Editing a nanobody against a bacterial transcriptional regulator

The target, a transcriptional regulator from Pseudomonadota, or possibly one domain of it: MPTETSISFDSPELLWKVLTAKRWELLKVMVGAGPLALREIARRTGRAVKSVHMDVHALLDAGVIERRAAGFILPYDAVHVDFFLKAG

The starting binder, a nanobody: QVQLVESGGGSVQPGGSLRLSCVVSGYSVSRLAMGWFRQVPGKGLEWVSGIINLDGTTYYADSVKGRFTISQDNAKNTVYLQMNSLKPEDTAMYYCAANDLYDDSYYPETYWGKGTQVTVSS

A model of the two together, with the target as the first chain:
Amino acid sequence: MPTETSISFDSPELLWKVLTAKRWELLKVMVGAGPLALREIARRTGRAVKSVHMDVHALLDAGVIERRAAGFILPYDAVHVDFFLKAG
Amino acid sequence: QVQLVESGGGSVQPGGSLRLSCVVSGYSVSRLAMGWFRQVPGKGLEWVSGIINLDGTTYYADSVKGRFTISQDNAKNTVYLQMNSLKPEDTAMYYCAANDLYDDSYYPETYWGKGTQVTVSS
Repeated sequence: MPTETSISFDSPELLWKVLTAKRWELLKVMVGAGPLALREIARRTGRAVKSVHMDVHALLDAGVIERRAAGFILPYDAVHVDFFLKAG
Repeated sequence: QVQLVESGGGSVQPGGSLRLSCVVSGYSVSRLAMGWFRQVPGKGLEWVSGIINLDGTTYYADSVKGRFTISQDNAKNTVYLQMNSLKPEDTAMYYCAANDLYDDSYYPETYWGKGTQVTVSS
């Protein structure tokens, strides 16, 4: 049976306003990675730092990610990854 | 032009089930993040569930997790919300919403349906 990942956010209506394919890929590289500097996010996504900067700020404004001293983090408290079975 | 049309609302007793449908026209669901929101009169809009058609990831508000299931049928360009174990607090107007995943604006445009009423009462 397939297992699907689901994510819960503290402010899902704000997330809805900012979600794009590129921003979704950013979140996927940040899951479980701990704090990442902007340059490291850019490296992991293969994107220019300037491009990633805008997406990081949109996600910060929506409360999806947080700033820490060592970089940006997708915190456990703001996101829950749930497995969802497609039962017949 | 993207249009969203909801259906499947109605009245049920607590513990009952309903399935909402959202038919999309004018665009492919494969390019959209689809979601359901709900609103009780006099209160704010509450996000319920979403599906991201890039990889099929589903996500749910804590209040509905384990009871509601979002799914899609690409052949029918339709998204569903299966609502089981309904409670009186699930009573609300339910709206289907879609974001264009390829809109690179700081705030991508969201498209909304007109809503379908769900009432859970004894």

The site is mostly helical. On the target, a stretch including P12, L15 and W16 leads through a short loop at L19 and T20 into a helix bearing A21, K22, R23, W24 and K28. Farther along the chain, M54, H57, A58 and D61 offer more helical surface. The nanobody meets this site with its three binding loops, CDR1 to CDR3, and part of its framework. Numbering is sequential along each chain and follows no antibody scheme.

Every structure and binding outcome here is computed, and none is measured. Each mutant is compared with the reference, the best design so far, which is initially the starting binder. Edits always refer to the binder.

Problem: Should we worry that Y106→D might wreck binding?

Solution: Yes, binding is predicted to worsen. In the reference, this CDR3 tyrosine lies against target M54 and A58 and hydrogen bonds to D61 and the backbone of H57, while its own backbone bonds to R23. The mutant cannot be placed reliably, so its contacts are unknown. Plausibly, aspartate is too short and polar to replace the ring.

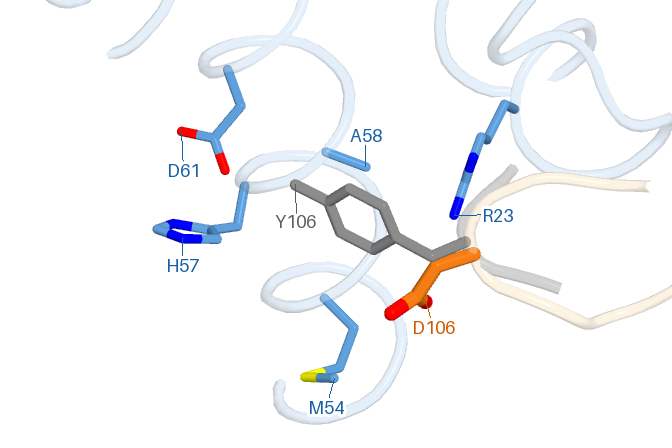
Y106→D near target R23, M54, H57, A58 and D61, with the old side chain gray, the new one orange and target residues blue. Here and below, any dashes link polar atoms that lie close in one sampled model; the discussion ignores those that don't recur across predictions.

Problem: If you tried N99→Y, what would you anticipate for binding?

Solution: A predicted decline. N99, in CDR3, nestles against target W16 and hydrogen bonds to it, backbone included. The tyrosine version yields no trustworthy arrangement, but a reasonable guess is that its large ring lacks room beside the tryptophan.

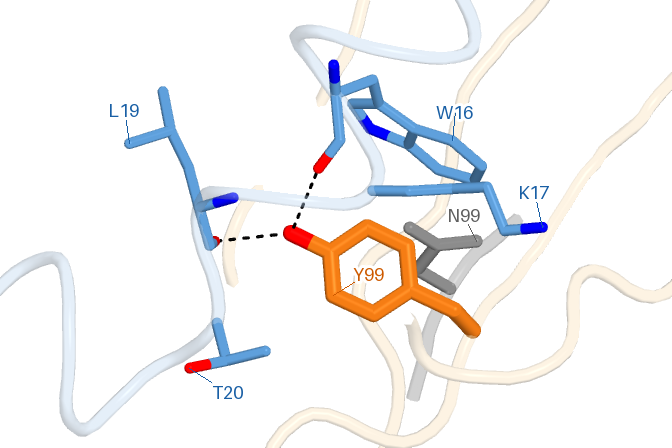
N99→Y with target W16, K17, L19 and T20.

Problem: Is Y59→M a gain or a loss for binding?

Solution: A gain, by prediction. The CDR2 tyrosine only grazes target W16, whereas methionine settles against P12 and L15. Its flexible, nonpolar chain probably follows this hydrophobic surface better than a rigid ring can. This mutant becomes the reference.

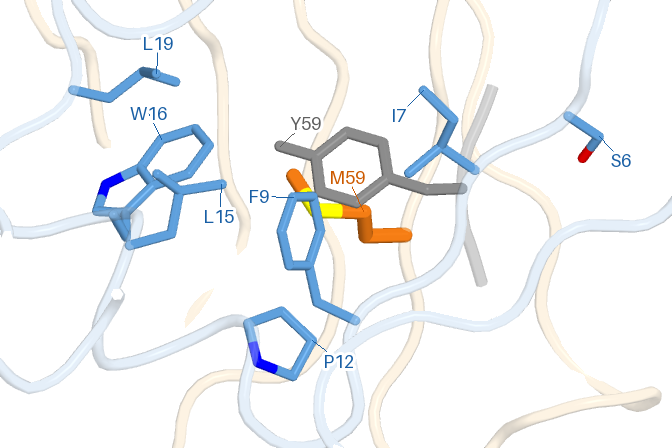
Y59→M with target S6, I7, F9, P12, L15, W16 and L19.

Problem: Would swapping the reference for Y106→V improve our binder?

Solution: No, it is a predicted setback. Valine keeps the backbone hydrogen bond to target R23 but gives up tyrosine's contacts with M54, H57, A58 and D61. Binder D104 also loses its salt bridge to target K22. Being hydrophobic is apparently not enough without tyrosine's reach and hydroxyl.

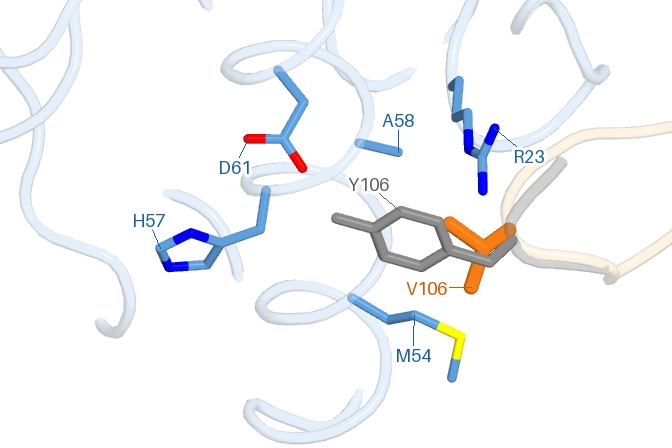
Y106→V with target R23, M54, H57, A58 and D61.

Problem: Is there reason to fear that Y106→N harms binding?

Solution: Yes, weaker binding is expected. No dependable complex emerges to compare with tyrosine's hold on the target helix around A58. Asparagine is neutral and can hydrogen bond, so aspartate's result is probably not just a matter of charge. Both lack the long aromatic side chain.

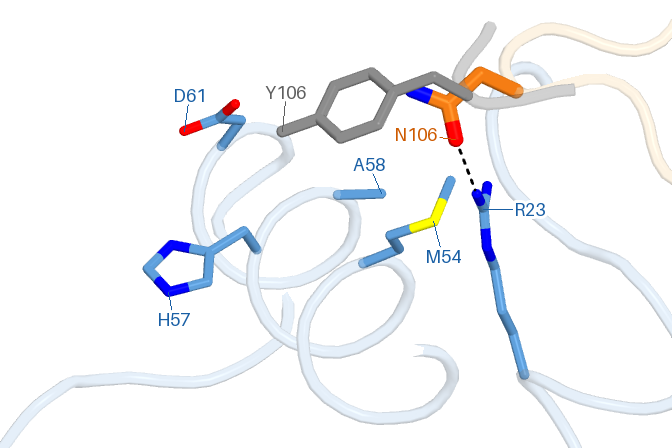
Y106→N with target R23, M54, H57, A58 and D61.

Problem: What would you expect N99→L to do to binding?

Solution: Essentially nothing, as modelled. Leucine trades asparagine's hydrogen bond to the backbone of target W16 for nonpolar contact with that residue, and binder M59 picks up target F9. Since leucine is tolerated and tyrosine is not, size may matter more than polarity here. The reference keeps N99.

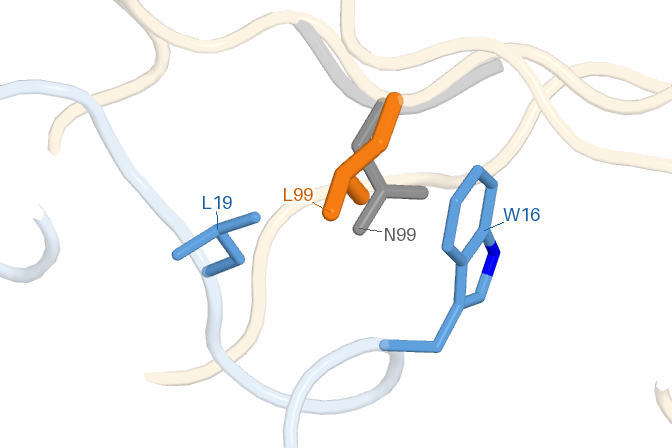
N99→L with target W16 and L19.

Problem: Would you call Y107→G a gain or a loss?

Solution: A loss in predicted binding. This CDR3 tyrosine rests on target V18, and glycine makes no lasting contact. In CDR2, binder L54 also leaves target W24, and binder D55 ends up near the like-charged target E25. Removing the ring may loosen the loop and let the whole nanobody shift.

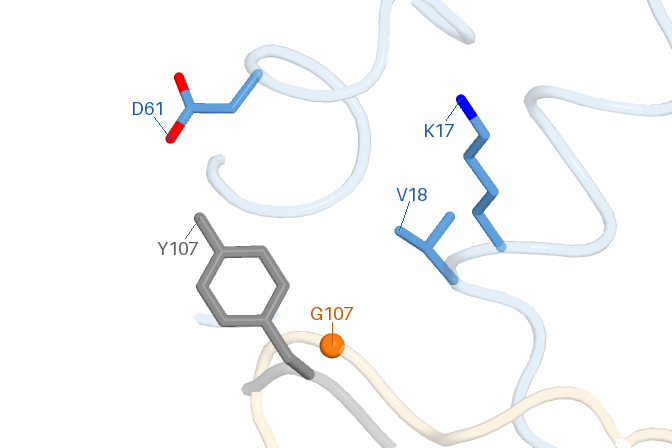
Y107→G with target K17, V18 and D61.

Problem: Would moving to D103→K give us a better binder?

Solution: No, it is computed to be a lateral change. Either side chain at this CDR3 position merely brushes target T20, which may be why reversing the charge matters so little. Binder M34, M59 and A97 gain contact with target W16, and binder L101 stops resting on target A21, with no net benefit. The reference stays.

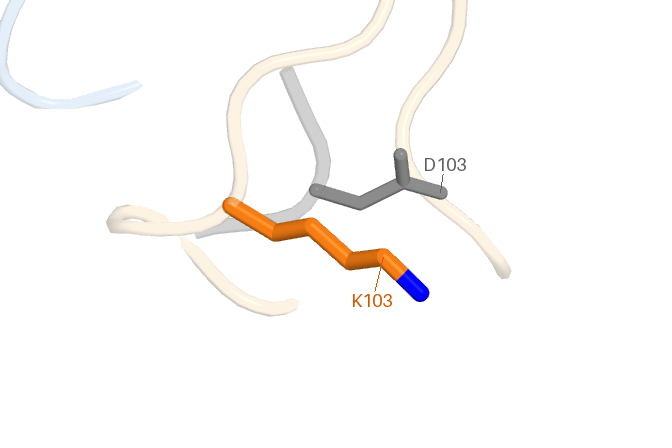
D103→K, with no target residue close enough to draw.

Problem: Should Y106→E make us nervous about binding?

Solution: Yes, binding is predicted to suffer. Of tyrosine's contacts, glutamate retains only the backbone bond to target R23. Binder Y107 gains a hydrogen bond to target D61, but this evidently does not compensate. Like the other replacements, glutamate probably cannot both cover M54 and A58 and donate a hydrogen bond to D61.

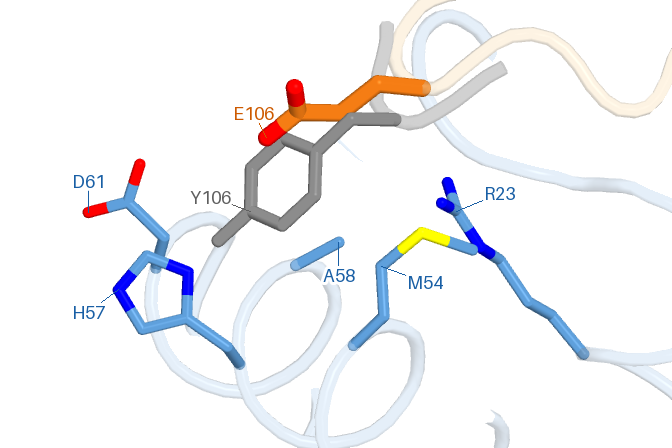
Y106→E with target R23, M54, H57, A58 and D61.

Problem: What outcome would you anticipate from I52→T?

Solution: A predicted improvement. The CDR2 isoleucine touches target L19 and W24, while threonine has no persistent partner. Binder L54 now reaches target L19 and T20, and the backbone of binder M34 bonds to target W16. Against that, binder D55 loses its hydrogen bond to W24 and its salt bridge to K28, and binder T57 leaves W24.

The smaller residue may let its neighbors settle better, though this mixed exchange does not clearly explain the gain. The reference now carries Y59→M/I52→T.

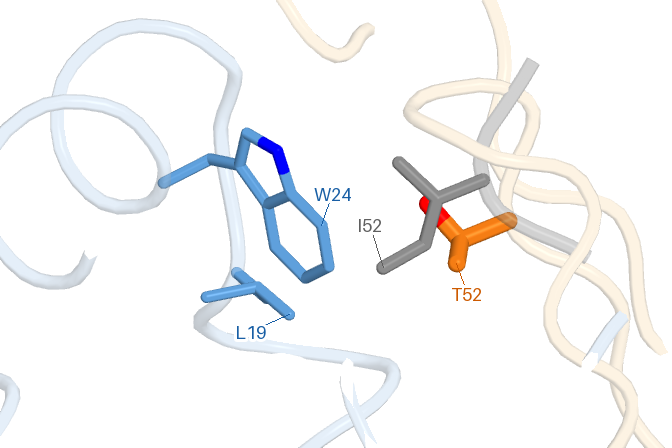
I52→T with target L19 and W24.

Problem: Does T58→L count as a gain or a loss for binding?

Solution: A loss, according to the prediction. Threonine at this CDR2 position has no stable contact with the target, and leucine just skims target D82 and F84. Such faint contacts do not explain the decline.

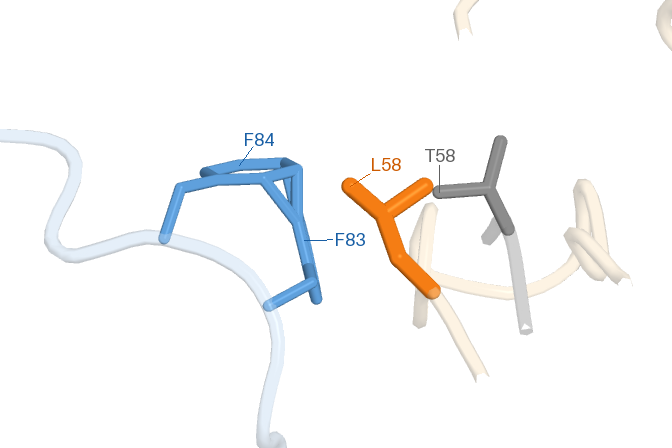
T58→L with target F83 and F84.

Problem: Would replacing the reference with L54→T be an improvement?

Solution: No, it is a large predicted setback. The CDR2 leucine fits against target L19, T20, A21 and W24, and threonine holds on to A21 alone. A shorter, more polar side chain seems unable to fill this largely hydrophobic nook.

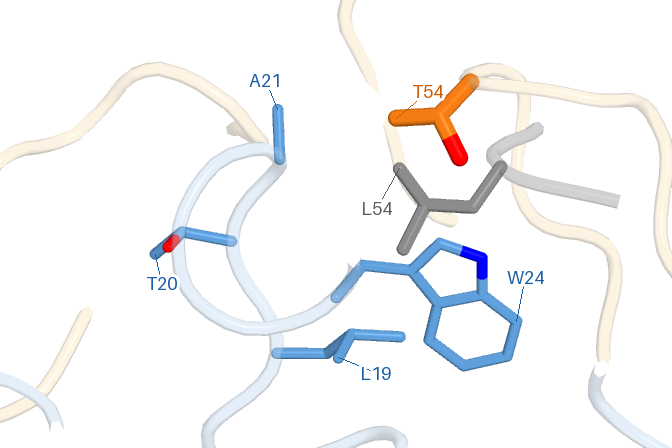
L54→T with target L19, T20, A21 and W24.

Problem: Should we be concerned that D55→P might spoil binding?

Solution: No, predicted binding stays about the same. Aspartate and proline both lean on target W24 from CDR2. Binder W47 gains target W16 and binder L101 gains target L19, while binder L54 loses target T20. This reference has no salt bridge from D55, so perhaps there is little to forfeit. The edit is not kept.

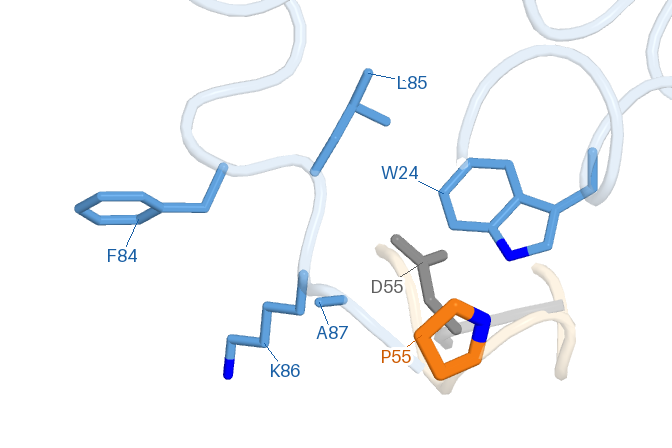
D55→P with target W24, F84, L85, K86 and A87.

Problem: If you made T57→L, how would you expect binding to respond?

Solution: With an improvement, as computed. Threonine here in CDR2 holds no steady contact, but leucine reaches target W24, whose broad ring suits a nonpolar partner. Binder D55 switches from leaning on W24 to hydrogen bonding with it and regains its salt bridge to target K28. Binder W47 also gains target W16, though binder L54 loses target T20. The new hydrophobic contact and restored polar ones may all contribute. The reference becomes Y59→M/I52→T/T57→L.

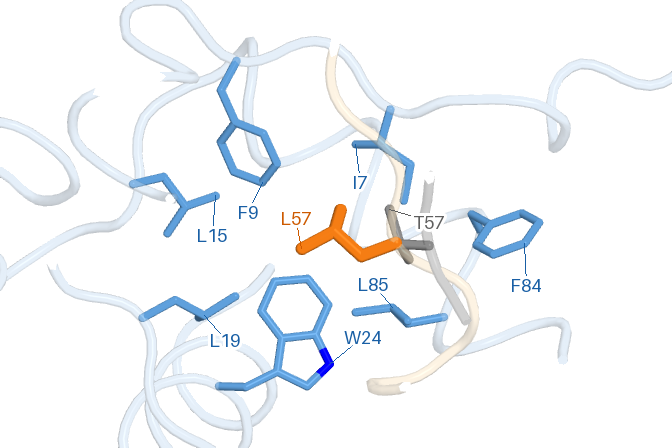
T57→L with target I7, F9, L15, L19, W24, F84 and L85.

Problem: Is M34→P a gain or a loss, in your view?

Solution: Seemingly a loss, going by the prediction. The backbone hydrogen bond from this CDR1 position to target W16 survives, but its surroundings change. Binder A33 trades nonpolar contact with W16 for a backbone bond, binder N99 loses its bond to the backbone of target K17, and binder L101 leaves target L19. Binder D104 gains contact with target K22. Proline's constrained backbone may distort the region that cradles W16.

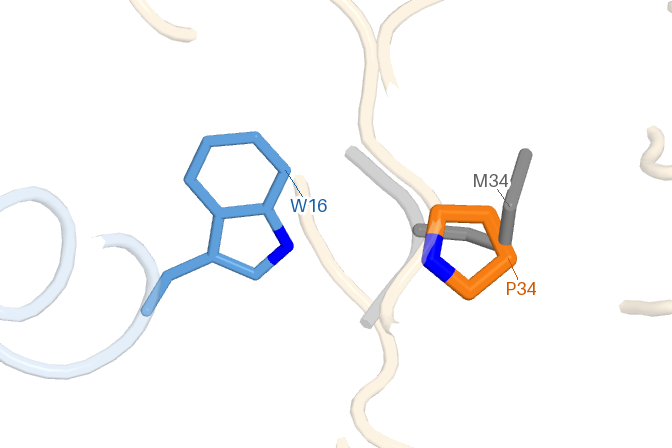
M34→P with target W16.

Problem: Would trading the reference for L54→G help?

Solution: No, predicted binding falls sharply. Glycine keeps none of leucine's contacts with target L19, A21 and W24. Binder T52 now touches L19, but binder L101 loses it, and binder Y106 loses its bond to the backbone of target A58. Emptying the nook appears to unsettle CDR3 as well.

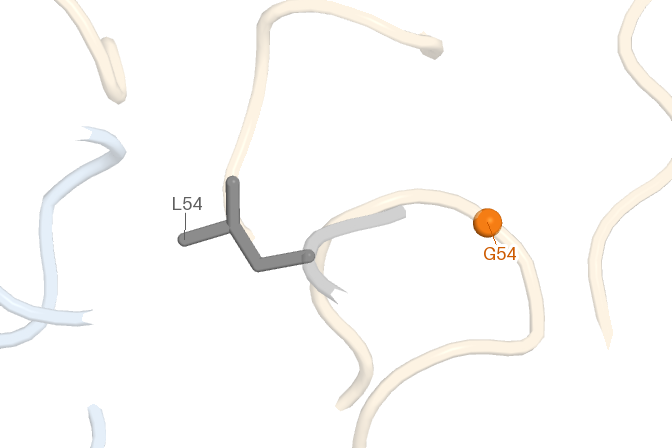
L54→G with the old binder laid onto the new pose and no target residue near enough to draw.

Problem: Need we worry about T58→Q damaging binding?

Solution: No, it is predicted to leave binding alone. Neither threonine nor glutamine engages the target consistently. Given the leucine result, this position may prefer polar residues, although the contacts cannot establish that. The reference keeps T58.

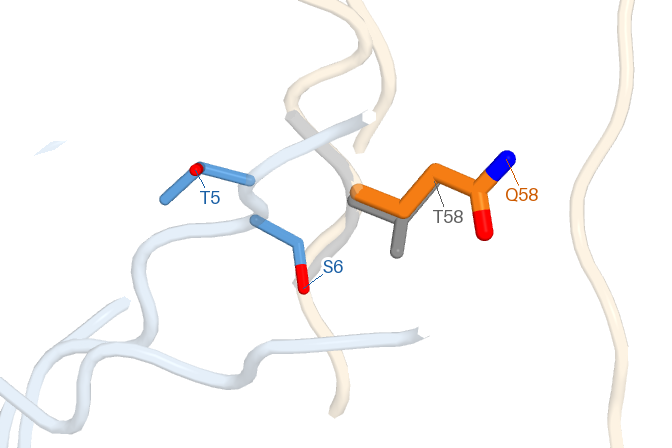
T58→Q with target T5 and S6.

Problem: What would you anticipate for binding with L54→H?

Solution: A steep predicted decline. Histidine still touches target L19, A21 and W24 and even adds a hydrogen bond to the backbone of L19. As with glycine, though, binder L101 loses L19 and binder Y106 loses its bond to the backbone of target A58. Together with threonine and glycine, this suggests that the nook needs leucine's shape and nonpolar character, and that touching the same residues is not sufficient.

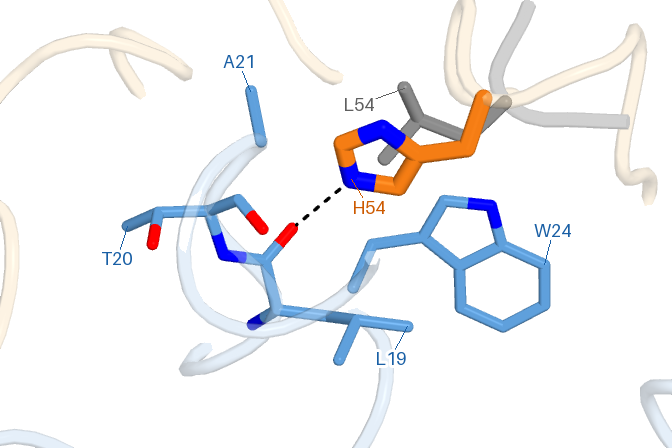
L54→H with target L19, T20, A21 and W24.

The best design overall is Y59→M/I52→T/T57→L, with every retained edit in CDR2. It is predicted to bind far better than the starting nanobody, and its modelled interface carries moderate confidence.

Its sequence: QVQLVESGGGSVQPGGSLRLSCVVSGYSVSRLAMGWFRQVPGKGLEWVSGITNLDGLTMYADSVKGRFTISQDNAKNTVYLQMNSLKPEDTAMYYCAANDLYDDSYYPETYWGKGTQVTVSS

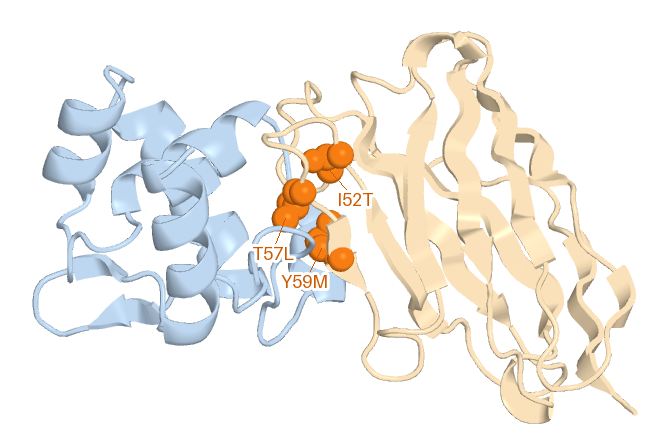
The final complex, with the target pale blue, the binder pale orange and the side chains that differ from the start as orange spheres.

So what does this target want? The predictions favor well-fitted nonpolar side chains in CDR2: leucine at 54 against target L19, A21 and W24, leucine at 57 against W24, and methionine at 59 against P12, L15 and W16. At binder position 52, the smaller threonine is preferred to isoleucine. Target W16 is surrounded by binder A33, M34, F37, W47, A97, N99 and T110, and position 99 appears to suit a medium-sized residue such as asparagine or leucine.

In CDR3, the predictions favor keeping tyrosine at 106, for the target surface from M54 to D61, and at 107. Binder L101 lies along the target's short loop. Salt bridges join binder D55 to target K28 and binder D104 to target K22, although the charge at 55 looks dispensable in the one setting tried.

The edits to avoid, by the same predictions, are above all smaller or more polar residues at binder position 54, followed by short or acidic ones at 106, a bulky ring at 99, glycine at 107, proline at 34 and leucine at 58.